The target is an SMP-30/gluconolactonase/LRE family protein from Actinomycetes. Its site comprises the N-terminal strand of the sequence shown, the loop that follows, and neighbouring strands and loops.

Target sequence: MTIEMIADGLGFTEGPAYLPDGRVAVASVSHGCVYIMDPGGGSPERIDTGGGPNGLCVGSDGSIYVAQNGGNFGADATAGPGVQVIRDGRVDFLAEGMDAPNDLVLGPDGRLWVTDTRAEMDFFHPDESKPVMAVDR

Starting minibinder, 81 residues: MSEIQEKALEVAERVLEELGIEAKNISMEDRSDILKELFPDSEEVDFIKVNILPREGDPPIAKLNVFFRNGEIESFVFKIS

Here is the predicted structure of the unmutated complex.
């Protein structure tokens, strides 16, 4: 087993996830961006999302869906909480008005299933503070 | 490679040896023996999280977040062959 470092200096990260072309996407919560890297080498590409991007998943067409937590982890306040999509290097919102999205997956019906964590921690009921919401792609 | 990069690589190697490529997370809240062996001065490192992403036909990816007691967080991404 051979282990080779392909990136560092990315701050607090979530992911990773594979793109269809074999590249790897990693969300940087603290840098407010998604890094895309080639395991074959080279510097990561940076796509600015603002806020604090958290979990991510990738569609078969290469779209990157991002649970945007907002500014809760010290990232800048240029993006509020919601669900973002990255297509062709452009960042758009699919949904806004959430509290603190944390993670998401593509469900069997083709919708995104998003955990929406409260902005403040619930010390007594941490699991109950994560409602699951469905978002159309 | 810097000292922290070398230690991060050793953590990744040890995690993969003990937990395999299916391992998802390790947290220092649990104070794993791996952390104690590699970061014996725990004053600098609070905990680590490791995510492993296996994929058929592609090299696995390991991502490591190191949480420092001073509040800094640093990540490393590794290819596994």
């Amino acid at each position: 087993m051979t282990i080779e470092m392909i990136a560092d200096g990315l701050g607090f990260t979530e992911g990773p996830a594979y793109l269809p072309d074999g590249r790897v996407a990693v969300a940087s919560v603290s840098h407010g961006c998604v890094y895309i890297m080639d395991p074959g080498g080279g510097s990561p590409e940076r796509i600015d999302t603002g806020g604090g991007p958290n979990g991510l998943c990738v569609g078969s067409d290469g779209s990157i869906y991002v649970a945007q937590n907002g500014g809760n982890f010290g990232a800048d306040a240029t993006a509020g909480p919601g669900v973002q999509v990255i297509r062709d290097g452009r960042v758009d919102f699919l949904a806004e008005g959430m509290d603190a999205p944390n993670d998401l997956v593509l469900g069997p019906d083709g919708r995104l299933w998003v955990t929406d964590t409260r902005a403040e921690m619930d010390f007594f009921h941490p699991d109950e503070s994560k409602p699951v919401m469905a978002v159309d792609r | 490679m810097s000292e922290i990069q070398e230690k991060a690589l050793e953590v990744a190697e040890r995690v993969l040896e003990e937990l395999g490529i299916e391992a998802k997370n390790i947290s220092m809240e649990d104070r794993s023996d791996i952390l104690k062996e590699l970061f014996p001065d725990s004053e600098e490192v609070d905990f680590i999280k490791v995510n492993i992403l296996p994929r058929e036909g592609d090299p696995p990816i390991a991502k490591l977040n190191v949480f420092f007691r001073n509040g800094e967080i640093e990540s490393f991404v590794f290819k596994i062959s």

All structures and outcomes here are inferred from computational prediction rather than measured.

Initially, the binder's fifth strand pairs with the target backbone between Thr2 and Gly11. Its third and fourth strands cover target Phe12 to Tyr18, and its first helix lies against the target's N-terminal segment. Residues belong to the binder unless identified as the target's.

## Round 1

With valine in place of Leu53 and isoleucine in place of Arg55, predicted binding is about on par with the starting design. Both positions lose contact with target Tyr18, and the shorter Val53 reaches only target Pro16. The lost packing appears dispensable in this setting.

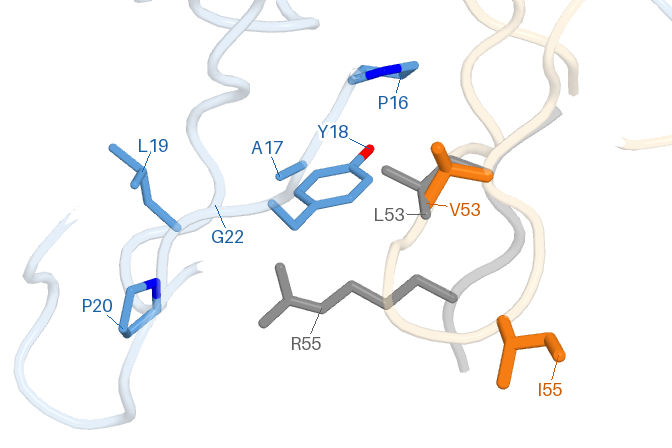
Valine in place of Leu53 and isoleucine in place of Arg55 near target Pro16 and Tyr18, with old side chains gray, new ones orange and target residues blue. Each close-up shows one of several predicted models, with close polar atoms joined by dashes; the description keeps to bonds found in a majority of the models.

## Round 2

Once tryptophan is introduced in place of Asn65, the design is predicted to become a far weaker binder. On the fourth strand, Asn65 rests against target Phe12 and hydrogen-bonds to target Thr13. The variant cannot be placed reliably, but a bulky indole probably cannot reproduce this compact polar fit.

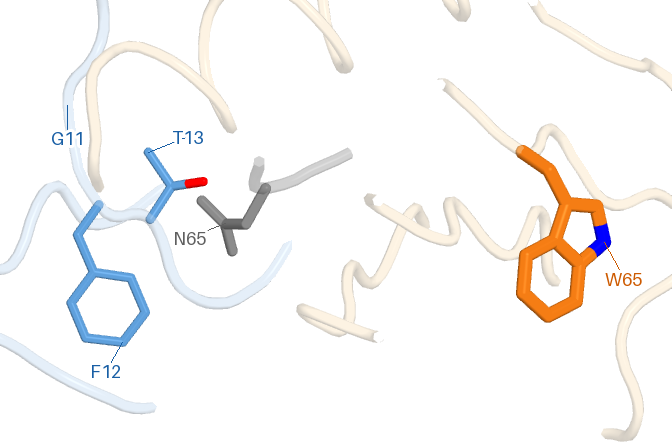
Tryptophan in place of Asn65, overlaid on the earlier pose, beside target Phe12 and Thr13.

## Round 3

The variant with phenylalanine in place of Gln5, threonine in place of Glu74 and methionine in place of Val77 is modelled as a far weaker binder. Originally, Gln5 hydrogen-bonds to target Asp8, Glu74 to the target loop backbone, and Val77 sits against target Ile6, Ala7 and Met37. No dependable arrangement emerges, and no single substitution can be blamed.

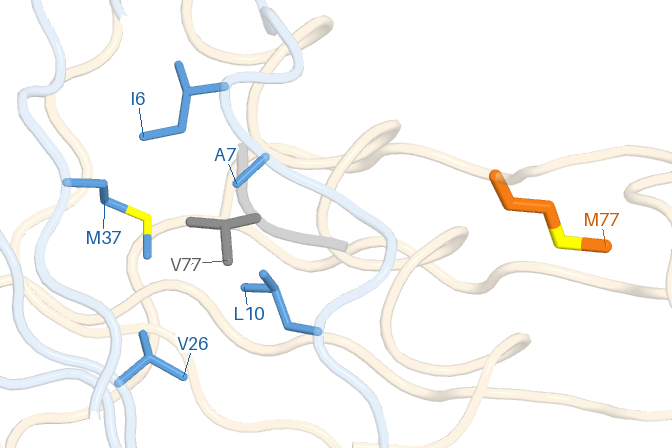
Methionine in place of Val77, overlaid on the earlier pose, near target Ile6, Ala7 and Met37.

## Round 4

Following the introduction of asparagine in place of Ser75, computed binding is greatly reduced. This fifth-strand position gains a hydrogen bond to target Thr13 but loses its bonds to target Gly11. Serine's small size may let the two backbones approach closely.

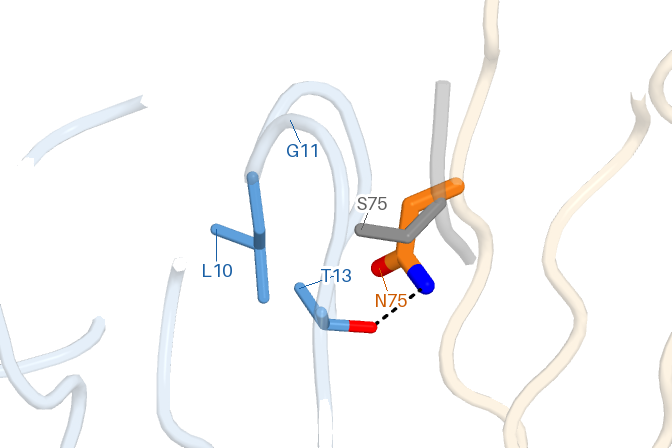
Asparagine in place of Ser75, beside target Leu10, Gly11 and Thr13.

## Round 5

Once the sequence has aspartate in place of Glu13, asparagine in place of Phe67 and threonine in place of Ile73, expected affinity is lower. Asp13 only grazes target Ile3, and Asn67 loses target Phe12, which Thr73 still touches. Reduced nonpolar packing is a plausible cause.

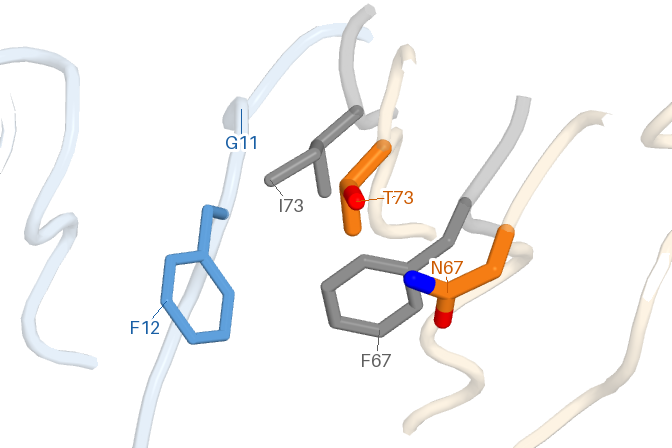
Asparagine in place of Phe67 and threonine in place of Ile73, near target Phe12.

## Round 6

With serine in place of Ile73, predicted binding roughly matches the best design so far, still the starting sequence. Serine keeps contact with target Phe12 and adds a hydrogen bond to its backbone. This tolerance suggests that the previous loss owes more to position 13 or 67.

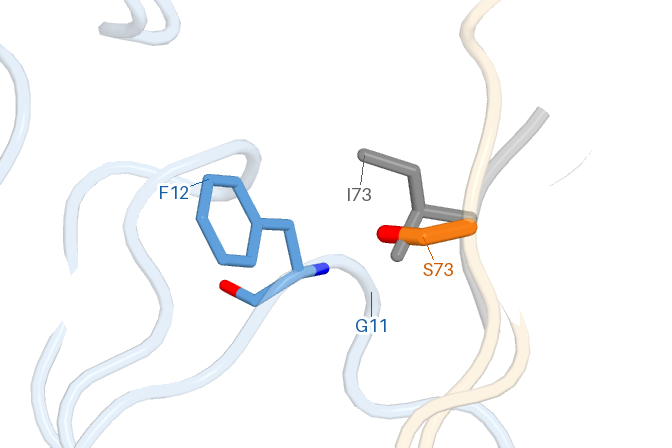
Serine in place of Ile73, beside target Gly11 and Phe12.

## Round 7

Once histidine in place of Arg55 and tyrosine in place of Lys79 are introduced, modelled binding becomes weaker. His55 still lies against target Tyr18. Tyr79 preserves strand pairing but gives up lysine's salt bridge to target Glu4 and hydrogen bond to the backbone of target Pro39, which may explain the decline.

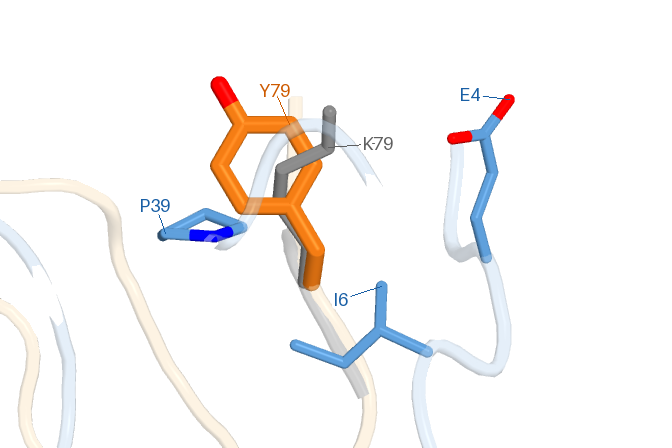
Tyrosine in place of Lys79, near target Glu4, Ile6 and Pro39.

## Round 8

The variant with aspartate in place of Pro59 and arginine in place of Lys63 is predicted to be a far weaker binder. The Pro59 backbone originally hydrogen-bonds to target Tyr18, while Lys63 bonds to target Thr13 and lies along the adjoining loop. The variant's placement is uncertain, leaving the cause unresolved.

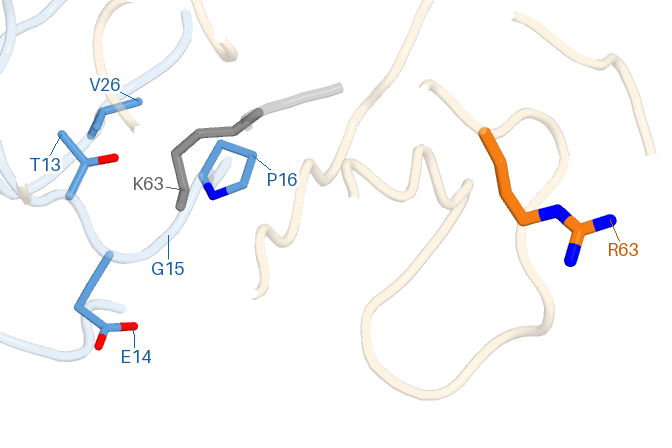
Arginine in place of Lys63, overlaid on the earlier pose, near target Thr13 to Pro16.

## Round 9

Following the introduction of glutamate in place of Gln5, leucine in place of Lys63 and lysine in place of Glu74, computed binding is essentially unaltered. Glu5 approaches the like-charged target Asp8, Leu63 keeps most packing without bonding to target Thr13, and Lys74 disengages. New polar contacts from Lys49 and Asn51 to target Glu14 may compensate.

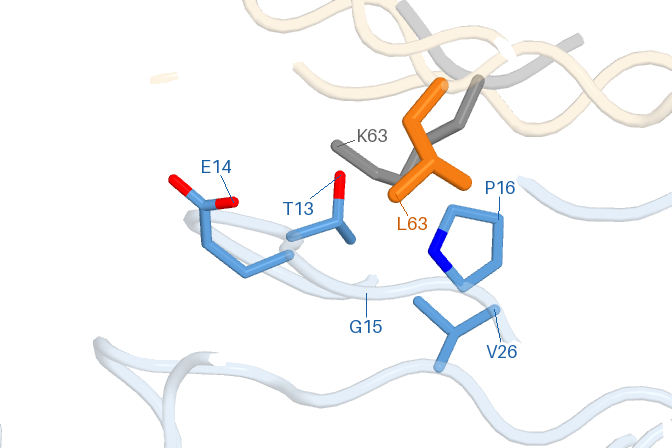
Leucine in place of Lys63, near target Thr13, Pro16 and Val26.

## Round 10

Once the sequence has glutamate in place of Asn51, arginine in place of Lys63 and lysine in place of Glu74, expected affinity is higher. Glu51 settles against target Pro16, which asparagine only brushes. Arg63 maintains hydrogen bonding to target Thr13, while Lys74 loses glutamate's bonds to the target backbone. Helix contacts also shift, bringing Val11 onto target Ile3.

No substitution earns sole credit, but arginine evidently can fit, so the round 8 loss may reflect Asp59 or the different context. All three substitutions are carried forward.

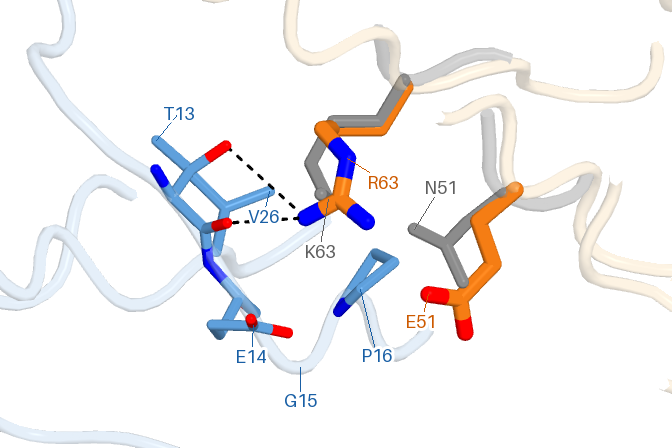
Glutamate in place of Asn51 and arginine in place of Lys63, near target Thr13 to Pro16.

## Round 11

With phenylalanine in place of Glu51, binding is predicted to be looser than in the best design so far. The ring touches target Gly15 as well as Pro16, but Arg63 trades its bonds to target Thr13 for the backbone of target Gly15. Glutamate may help orient this arginine on the adjacent strand.

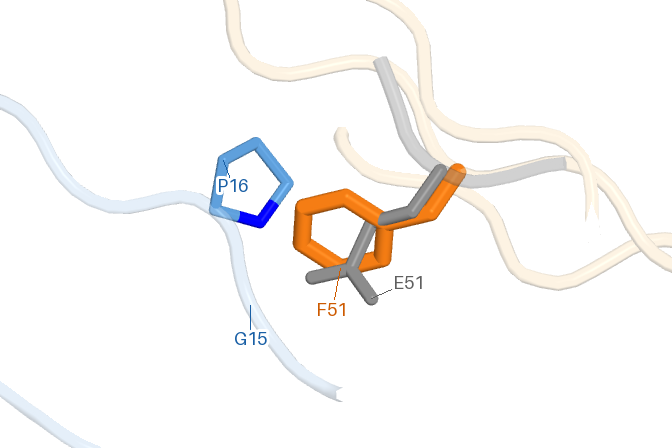
Phenylalanine in place of Glu51, beside target Gly15 and Pro16.

## Round 12

Once tyrosine in place of Ile61 and asparagine in place of Ser81 are introduced, modelled binding becomes far weaker. Asn81 preserves backbone pairing with target Thr2. Tyr61 still meets target Tyr18, Val24 and Pro39 and adds target Ile6, but loses a backbone hydrogen bond to target Tyr18. The ring may be too large for this patch, though its effect is not isolated.

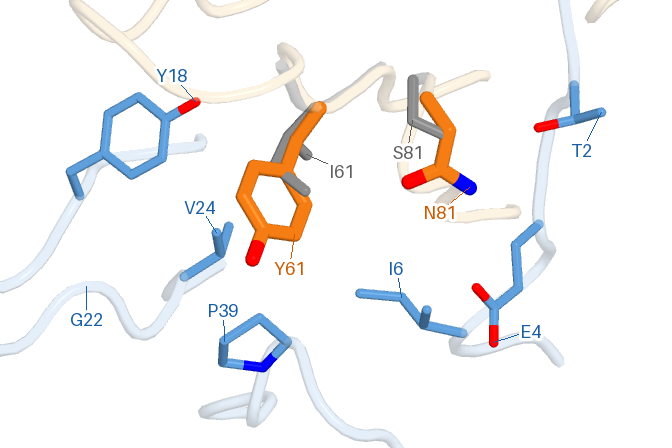
Tyrosine in place of Ile61 and asparagine in place of Ser81, with target Thr2, Tyr18, Val24 and Pro39.

## Round 13

The variant with histidine in place of Val11 is computed to be a far weaker binder. Valine rests on target Ile3, whereas histidine makes no lasting contact, and Glu10, Arg14 and Glu18 also lose interactions. A compact nonpolar residue here probably seats the helix.

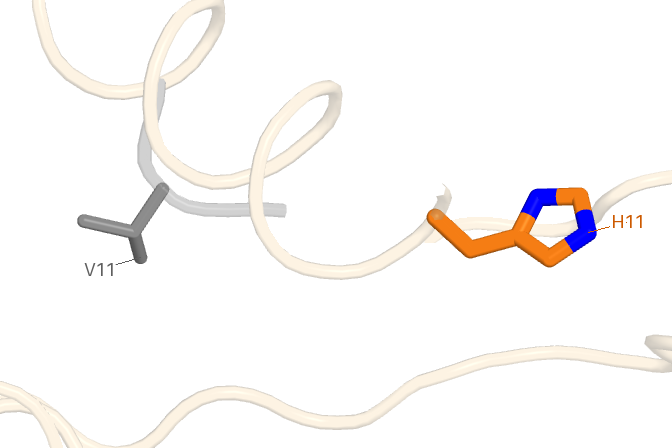
Histidine in place of Val11, with the old binder overlaid on the new pose and no target residue close enough to draw.

## Round 14

Following the introduction of leucine in place of Lys7 and glutamate in place of Lys49, predicted binding is enhanced. Leu7 keeps lysine's contact with target Met1 and may suit that nonpolar side chain better. Position 49, previously unengaged, now brings a like charge near target Glu14, yet Arg63, Asn65 and Phe67 gain packing along the target loop. The contributions cannot be separated, and both substitutions are carried forward.

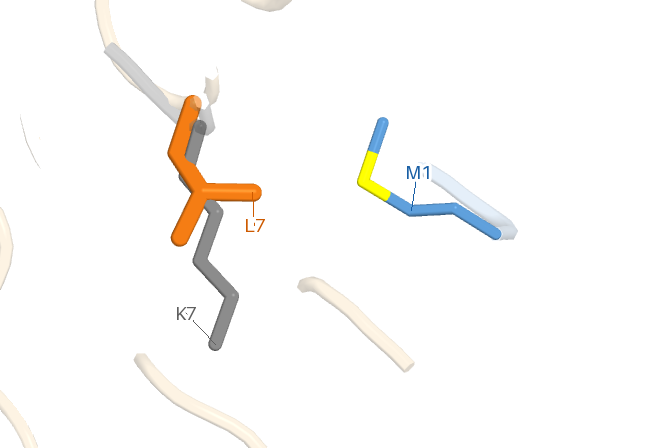
Leucine in place of Lys7, beside target Met1.

## Round 15

Once the sequence has valine in place of Leu53, alanine in place of Val77 and proline in place of Ser81, expected affinity is far lower. Val53 no longer reaches target Ala17, Ala77 loses packing against target Ala7, and Pro81, lacking an amide hydrogen, stops pairing with target Thr2. Since round 1 tolerates Val53, the fifth-strand substitutions are the likelier causes.

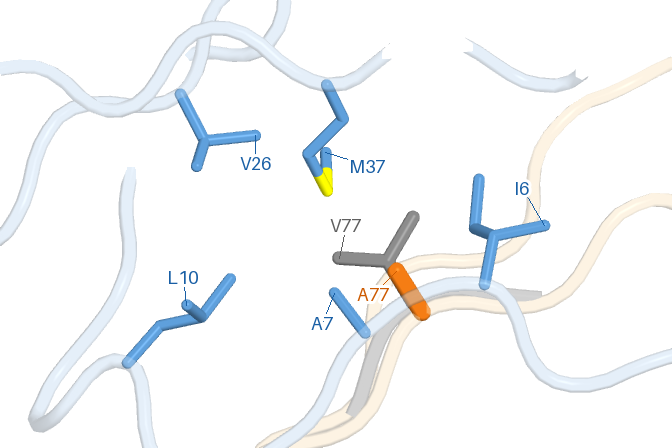
Alanine in place of Val77, near target Ile6, Ala7 and Met37.

## Round 16

With isoleucine in place of Pro54, binding is predicted to be tighter than in the best design so far. Either residue only skims target Tyr18, but Asp58 and Pro59 now engage it, and Arg55 hydrogen-bonds to the backbone of target Leu19. Removing proline's constraint may let the binder loop settle. The substitution is carried forward.

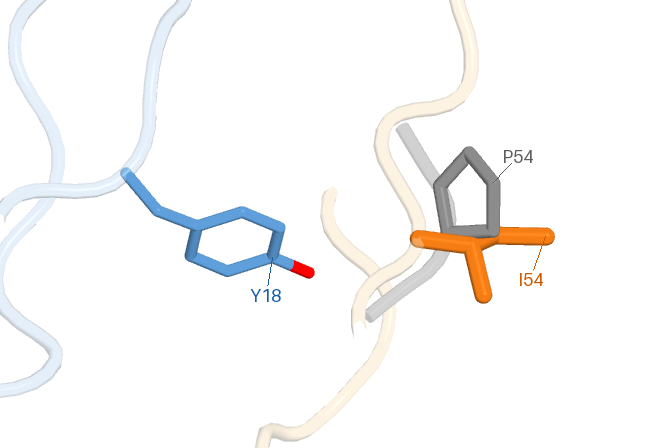
Isoleucine in place of Pro54, near target Tyr18.

## Round 17

Once isoleucine in place of Glu18 and tryptophan in place of Ser81 are introduced, modelled binding becomes neither appreciably tighter nor weaker. Ile18 largely withdraws from target Met5, while Trp81 keeps its pairing with target Thr2 and adds packing there. The effects may cancel, and neither substitution is kept.

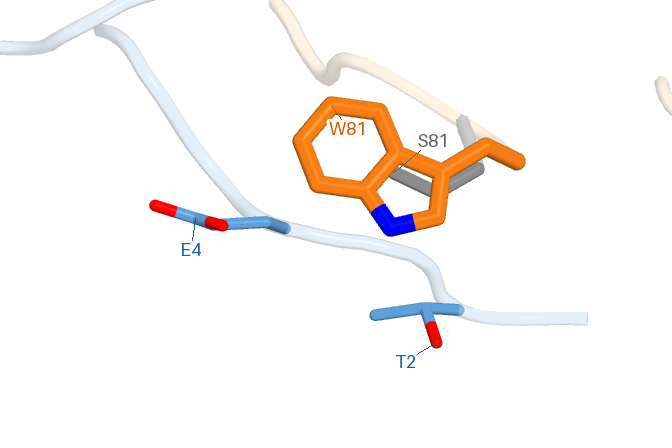
Tryptophan in place of Ser81, near target Thr2 and Glu4.

## Final design and target preferences

The best design overall comes from round 16 and is predicted to bind far better than the start. It carries Leu7, Glu49, Glu51, Ile54, Arg63 and Lys74.

Final sequence: MSEIQELALEVAERVLEELGIEAKNISMEDRSDILKELFPDSEEVDFIEVEILIREGDPPIARLNVFFRNGEIKSFVFKIS

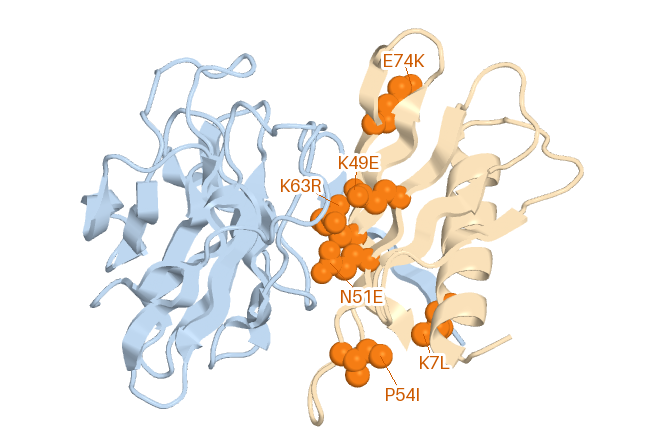
The final complex, with the target pale blue, the binder pale orange and side chains that differ from the start as orange spheres.

The predictions favor an uninterrupted strand paired with the target's N-terminal segment: small Ser75, nonpolar Phe76, Val77 and Phe78, positive Lys79 opposite target Glu4, and a residue capable of backbone pairing at 81. At the target loop, they favor Arg63 and Asn65 hydrogen-bonding to target Thr13, with Glu51 alongside and Phe67 against target Phe12. Aliphatic Leu7, Val11 and Ile61 suit the nonpolar patches, and isoleucine is preferred to proline at 54. Position 73 tolerates serine.

The predictions disfavor tryptophan at 65, asparagine at 75, histidine at 11 and phenylalanine at 51, each larger than the residue it replaces. Less certainly, because they occur only in combinations, they also disfavor tyrosine at 61 or 79, aspartate at 59, alanine or methionine at 77, and proline at 81.